A binder at this site has to cover the greasy, partly aromatic face of a small β-sheet while satisfying the backbone groups and charged side chains around its rim. The target is the Inhibitor I9 domain of the Arabidopsis thaliana subtilisin-like protease SBT5.6.

Target sequence: VYIVYFGEHKGDKAFHEIEEHHHSYLQSVKESEEDARASLLYSYKHSINGFAAELTPDQASKLEKLAEVVSVFKSHPRK

Starting binder, a 77-residue minibinder: QLSRESQQFNAILESPELEQRFIDANPAEVEEIKRLAAAHVAAGEPKNGATAEDAYDEGFQLLMMRLFRKEVARLQQ

Predicted structure:
């Protein structure tokens, strides 16, 4: 699982617009819309902008290069 | 390949000792982060088999990355 961070919210976006942007970013690195939908685990859209998804290392690297993406890092289990 | 910053943060998360030292250096900030992570889970819905615990853990890590970035910027002053 990887975590994608977009930074602070830019202000005026509705939550559904933020979620739609998360899906569009996933679709840009996944092979299909179905794969993108199946990979999303959670959208963080209230006080912080980011999402958690199942990505390969290559897909994570591609996302990190996109202009609005501030950081991408691997989730670590807390057990 | 992830950025140097992302790799540095991952190294902290991979080491319980380094993670604990980072937490111990930032106690008030980490308590705020715990509260915010819980609030995000309460406001949203995990998808595709993720649990509320997963969403909390991942949200906590996201907020810790935000703190890590602030600390790096502060130390570079």
């Amino acid at each position: 699982v990887y975590i994608v961070y977009f930074g602070e919210h830019k202000g005026d976006k509705a939550f559904h617009e933020i979620e739609e942007h998360h899906h569009s970013y996933l679709q840009s690195v996944k092979e299909s819309e179905e794969d993108a939908r199946a990979s999303l685990l959670y959208s963080y859209k209230h006080s912080i902008n980011g999402f958690a998804a199942e990505l390969t290392p290559d897909q994570a690297s591609k996302l990190e290069k996109l202009a609005e993406v501030v950081s991408v890092f691997k989730s670590h289990p807390r057990k | 390949q992830l950025s140097r910053e992302s790799q540095q943060f991952n190294a902290i998360l991979e080491s319980p000792e380094l993670e604990q030292r980072f937490i111990d250096a930032n106690p008030a900030e980490v308590e705020e982060i715990k509260r915010l992570a819980a609030a995000h889970v309460a406001a949203g819905e995990p998808k595709n088999g993720a649990t509320a615990e997963d969403a909390y853990d991942e949200g906590f890590q996201l907020l810790m990355m935000r703190l890590f970035r602030k600390e790096v910027a502060r130390l570079q002053q």

All structures and binding outcomes here are computed, not measured. Each design changes the reference, the best binder so far, which is initially the starting sequence.

The first design puts tyrosine in place of Leu36, a helix 3 residue that grazes the target's Ser47. It is predicted to engage the target less tightly than the reference does. The ring packs on Ser47, but the binder's His40 loses several contacts, which suggests crowding.

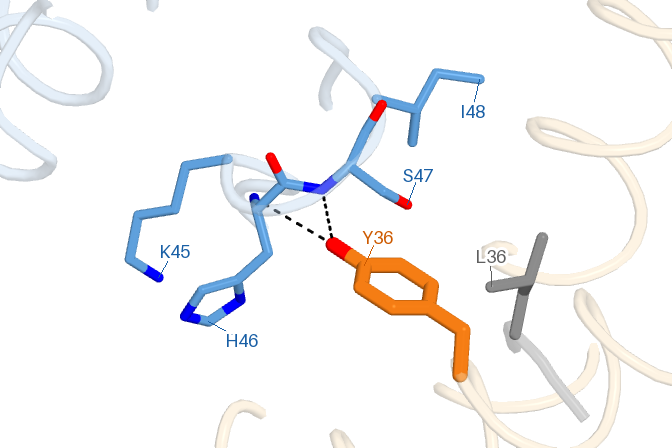
Tyrosine (orange) in place of Leu36 (gray), with target residues Lys45 to Ile48 (blue). These views use one predicted model apiece and draw its polar contacts as dashes; a bond that most other predictions lack is treated as absent in the text.

Next comes asparagine in place of Phe9, which lies against the target's Phe73 from helix 1. The change seems to diminish predicted affinity sharply. No reliable pose emerges, probably because a small polar amide cannot replace ring-on-ring packing.

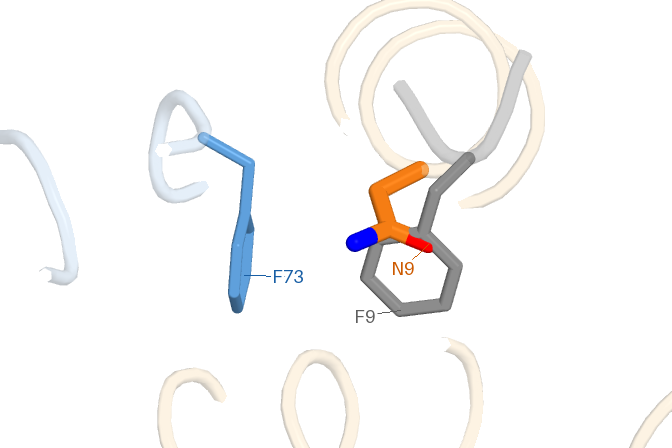
Asparagine in place of Phe9, overlaid on the earlier pose beside target Phe73.

Ala55, in helix 4, rests on the target's Tyr42 and hydrogen-bonds through its backbone to Tyr44. With threonine in its place, modelled binding holds about level. Threonine keeps these contacts and also packs on Tyr44, so a little extra bulk apparently fits. The reference keeps alanine.

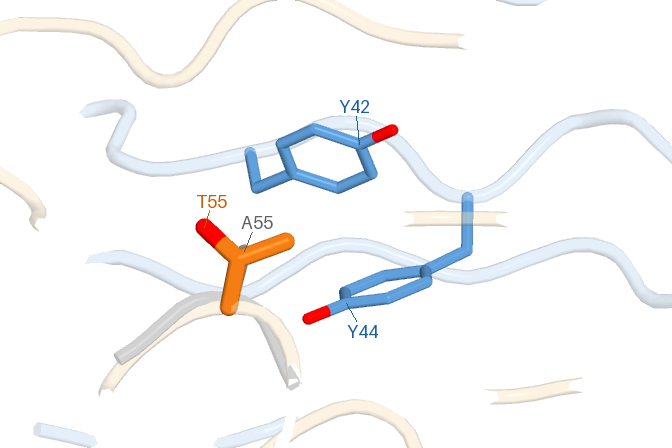
Threonine in place of Ala55, with target Tyr42 and Tyr44.

One design combines isoleucine in place of Phe9, the partner of target Phe73, with asparagine in place of Gln61, which packs on target Ile3 and Phe73 from helix 4 and hydrogen-bonds to Ser75 and the His76 backbone. It is a far worse predicted binder than the reference, with no dependable pose. Either the lost ring or the shortened amide could be responsible.

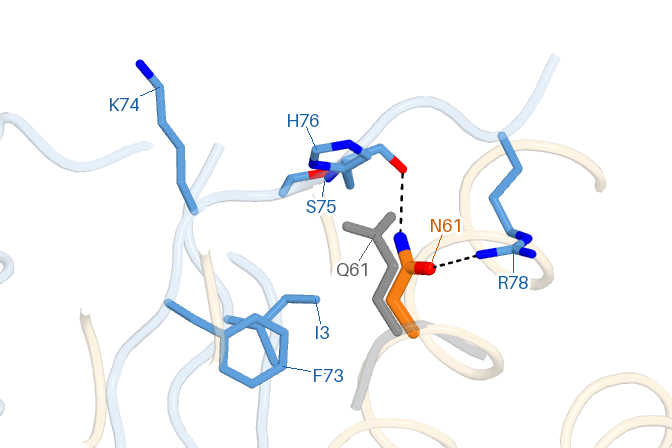
Asparagine in place of Gln61, with target Ile3, Phe73 to His76 and Arg78.

Glycine in place of Asn10, which packs on target Lys74 and bonds to its backbone, accompanies valine in place of Leu36, at the edge of target Ser47. This binder is expected to grip less tightly. The pose shifts: Gly10 has no steady contact, Val36 meets target Tyr42 and Tyr44, and the binder's N-terminus loses contacts. The two effects cannot be separated.

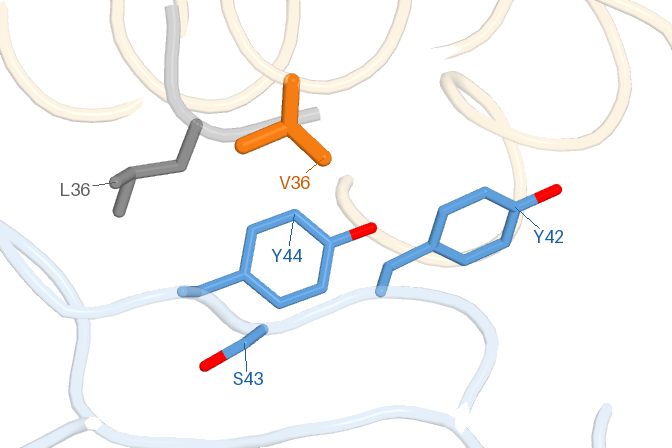
Valine in place of Leu36 by target Tyr42, Ser43 and Tyr44, with the old binder overlaid on the new pose.

Serine in place of Glu45 alters a loop residue that only brushes the target's Tyr42. Computed affinity drops steeply, and no convincing pose is found. So faint a contact does not explain the loss.

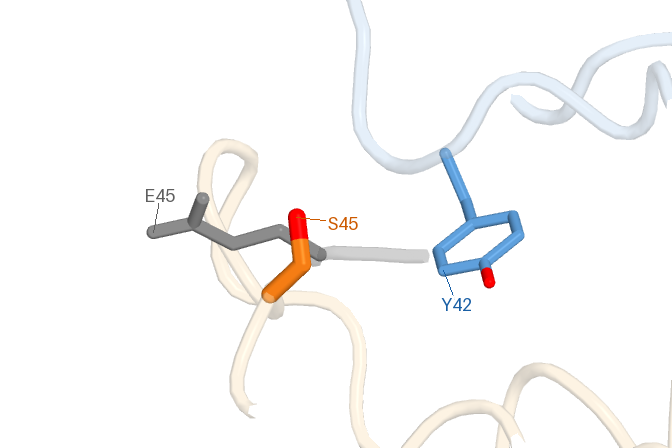
Serine in place of Glu45, overlaid on the earlier pose near target Tyr42.

With aspartate in place of Ala55, beside the target's Tyr42 and Tyr44, predicted binding worsens. Aspartate keeps alanine's contacts, though a few others lapse elsewhere. Since threonine is tolerated, the likely cost is holding a charge against aromatic rings.

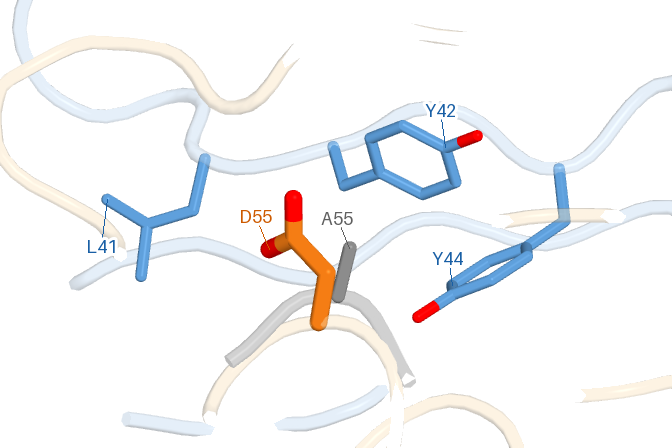
Aspartate in place of Ala55, with target Leu41, Tyr42 and Tyr44.

Phenylalanine in place of Ala55 brings a ring to the same tyrosines. This variant is modelled as a far worse binder and has no reliable pose. The space probably admits only small side chains.

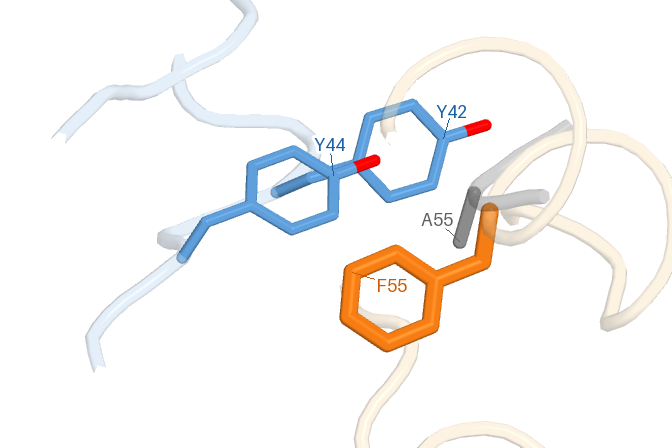
Phenylalanine in place of Ala55, with target Tyr42 and Tyr44.

Isoleucine in place of Val41, a helix 3 residue skimming target Tyr42, is paired with histidine in place of Gln61, which spans target Ile3, Phe73, Ser75 and His76. The binder is predicted to engage far less tightly, and its pose is unresolved. Both designs that replace Gln61 fare badly, hinting that its reach and amide matter, but neither isolates it.

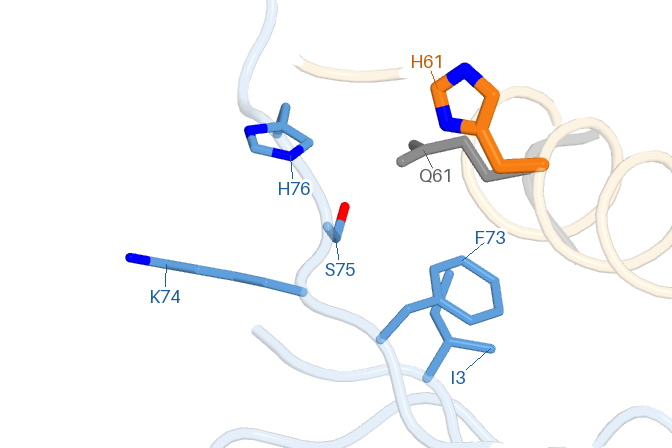
Histidine in place of Gln61, with target Ile3 and Phe73 to His76.

Another design has methionine in place of Leu13, which packs on target Phe73 and His76, and isoleucine in place of Arg69, which lies on target Tyr5 and Val70. Together they seem to leave predicted affinity intact, and neither is kept. Met13 merely grazes His76 and Arg78, while Ile69 retains only Tyr5. A new salt bridge from binder Lys70 to target Glu8 may compensate.

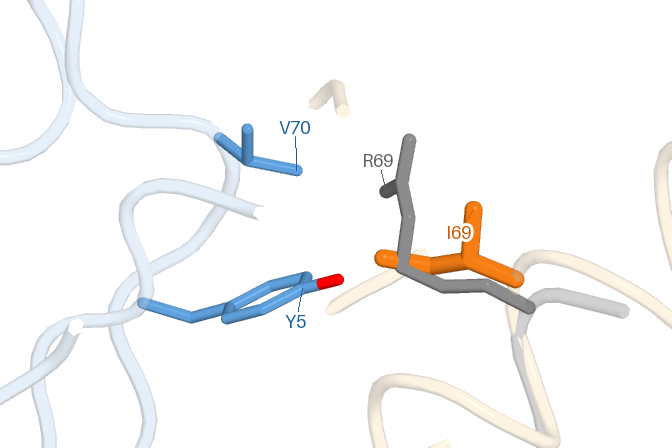
Isoleucine in place of Arg69, with target Tyr5 and Val70.

His40, in helix 3, packs on target Tyr44 and His46 to Ile48, and hydrogen-bonds to Ser47 and, through its backbone, to Tyr42. With aspartate in its place, modelled binding improves, and this design becomes the reference. Asp40 gives up Ile48 but bonds to the backbone of Lys45, His46 and Ser47. A carboxylate plausibly suits the loop's backbone NH groups better than an imidazole does.

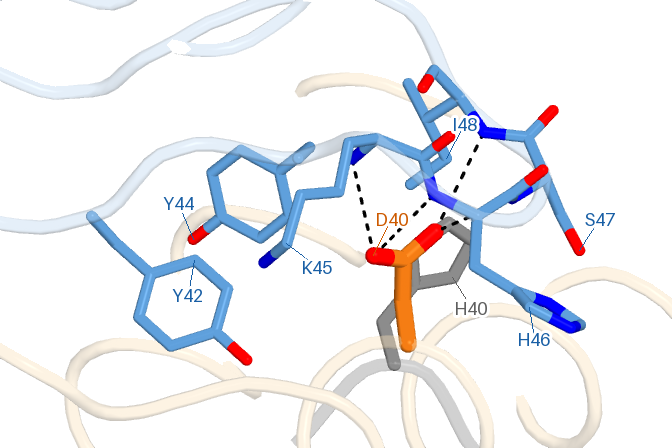
Aspartate in place of His40, with target Tyr42 and Tyr44 to Ile48.

Lysine in place of Ser3, whose side chain and backbone both bond to target Glu64, comes with glutamine in place of Asp57, which packs on target Arg78. The result is a worse predicted binder than the reference. Gln57 still touches Arg78. Lys3 keeps the backbone bond but otherwise only packs on Glu64, so opposite charge may not make up for the hydroxyl's lost bond.

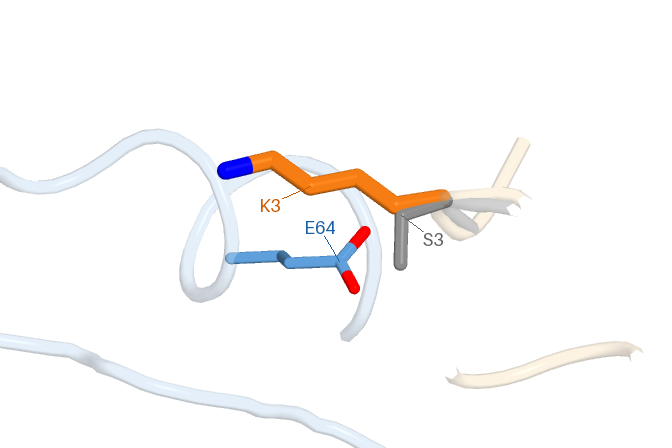
Lysine in place of Ser3, with target Glu64.

Methionine in place of Gln8, which has no steady target contact, joins aspartate in place of Glu58, which packs on target Ile3 and Ala52 from helix 4. This binder is expected to engage more tightly, and both changes carry forward. Met8 stays off the interface, while Asp58 keeps the packing and adds a hydrogen bond to target Ser75. That bond is a plausible cause, though neither change is tested alone.

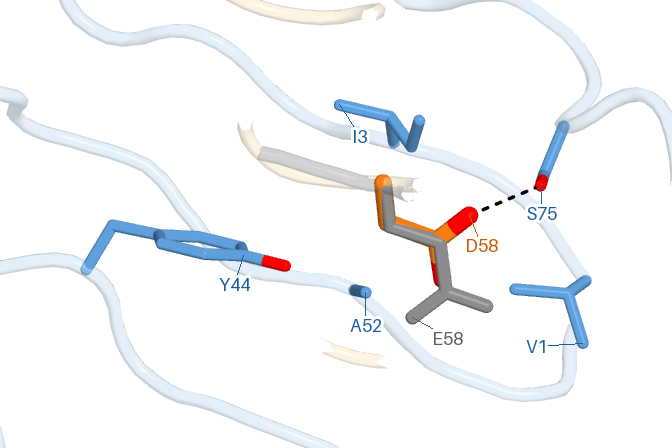
Aspartate in place of Glu58, with target Val1, Ile3, Tyr44, Ala52 and Ser75.

Tryptophan in place of Leu63 enlarges a helix 4 residue that rests on target Ile48. It seems to enhance computed affinity and enters the reference. The indole covers both Ser47 and Ile48, and binder Arg66 and Arg69 gain packing. The extra buried surface apparently outweighs Asp40's lost bonds to the target's Lys45 and His46 backbone.

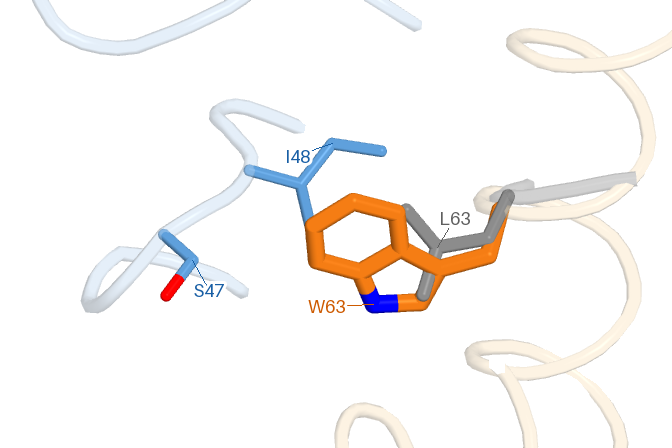
Tryptophan in place of Leu63, with target Ser47 and Ile48.

Valine in place of Asp58, which touches target Ile3, Ala52 and Ser75, is combined with isoleucine in place of Arg66, which packs on target Tyr5 and Ile48 and forms a salt bridge with Glu8. Predicted binding worsens greatly. Val58 packs on Ile3 and Tyr44, and Ile66 on Tyr5 alone. Losing the Ser75 bond, the salt bridge or both is the likely cost.

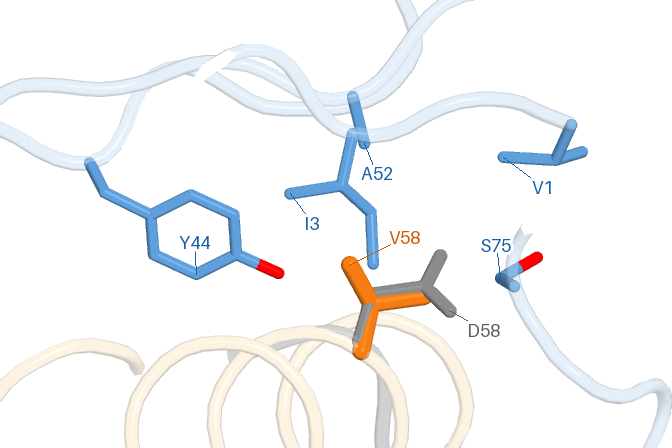
Valine in place of Asp58, with target Val1, Ile3, Tyr44, Ala52 and Ser75.

Glutamine in place of Asp57, against target Arg78, is also tried alone. It gives about as good a predicted binder as the reference, which stands. The packing persists, so the charge seems dispensable. This points to Lys3 as the liability in the earlier pair, although the reference has changed since.

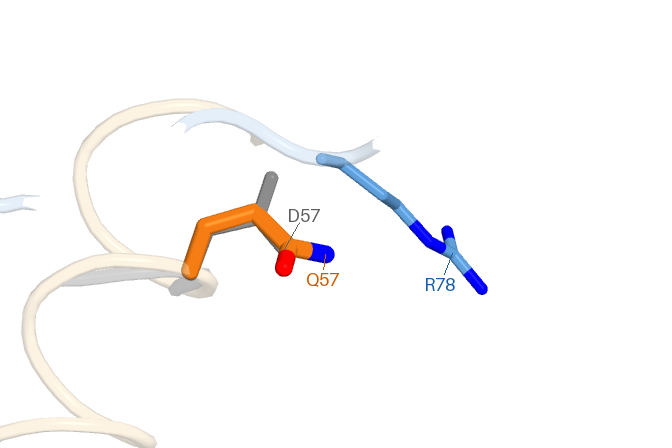
Glutamine in place of Asp57, with target Arg78.

The best design carries Met8, Asp40, Asp58 and Trp63. It is predicted to bind far better than the starting binder, with a confidently modelled interface.

Final sequence: QLSRESQMFNAILESPELEQRFIDANPAEVEEIKRLAAADVAAGEPKNGATAEDAYDDGFQLWMMRLFRKEVARLQQ

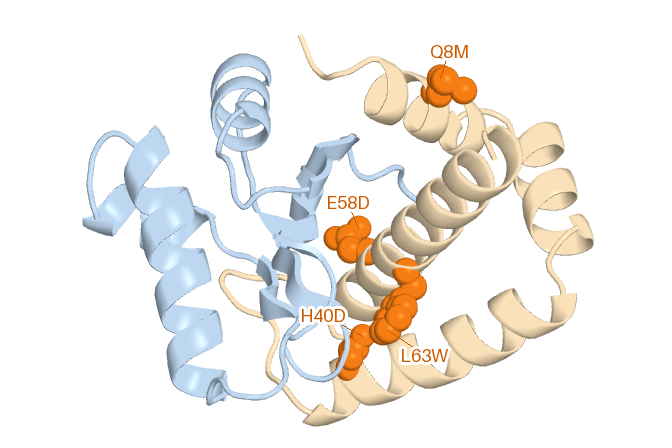
The final complex, with the target pale blue, the binder pale orange and side chains that differ from the start as orange spheres.

The predictions favor a nonpolar center with polar contacts around it. The binder's Phe9 supplies a ring for target Phe73, and the large Trp63 covers target Ser47 and Ile48. Binder Leu62 and Met65 lie on the sheet, though neither is varied. A short acid is favored at binder position 40, beside the target's Tyr44 and the loop that follows it. Paired changes give weaker support for Asp58 at target Ser75, Gln61 at Phe73 and His76, Arg66 at Glu8, and Ser3 at Glu64.

The predictions also favor a small, uncharged residue at binder position 55 and keeping Leu36 and Glu45, while Asp57 and the Leu13 and Arg69 pair allow some latitude. They disfavor bulk or negative charge at position 55, a small polar residue at position 9, and trading the polar contacts of positions 58 and 66 together for purely greasy side chains.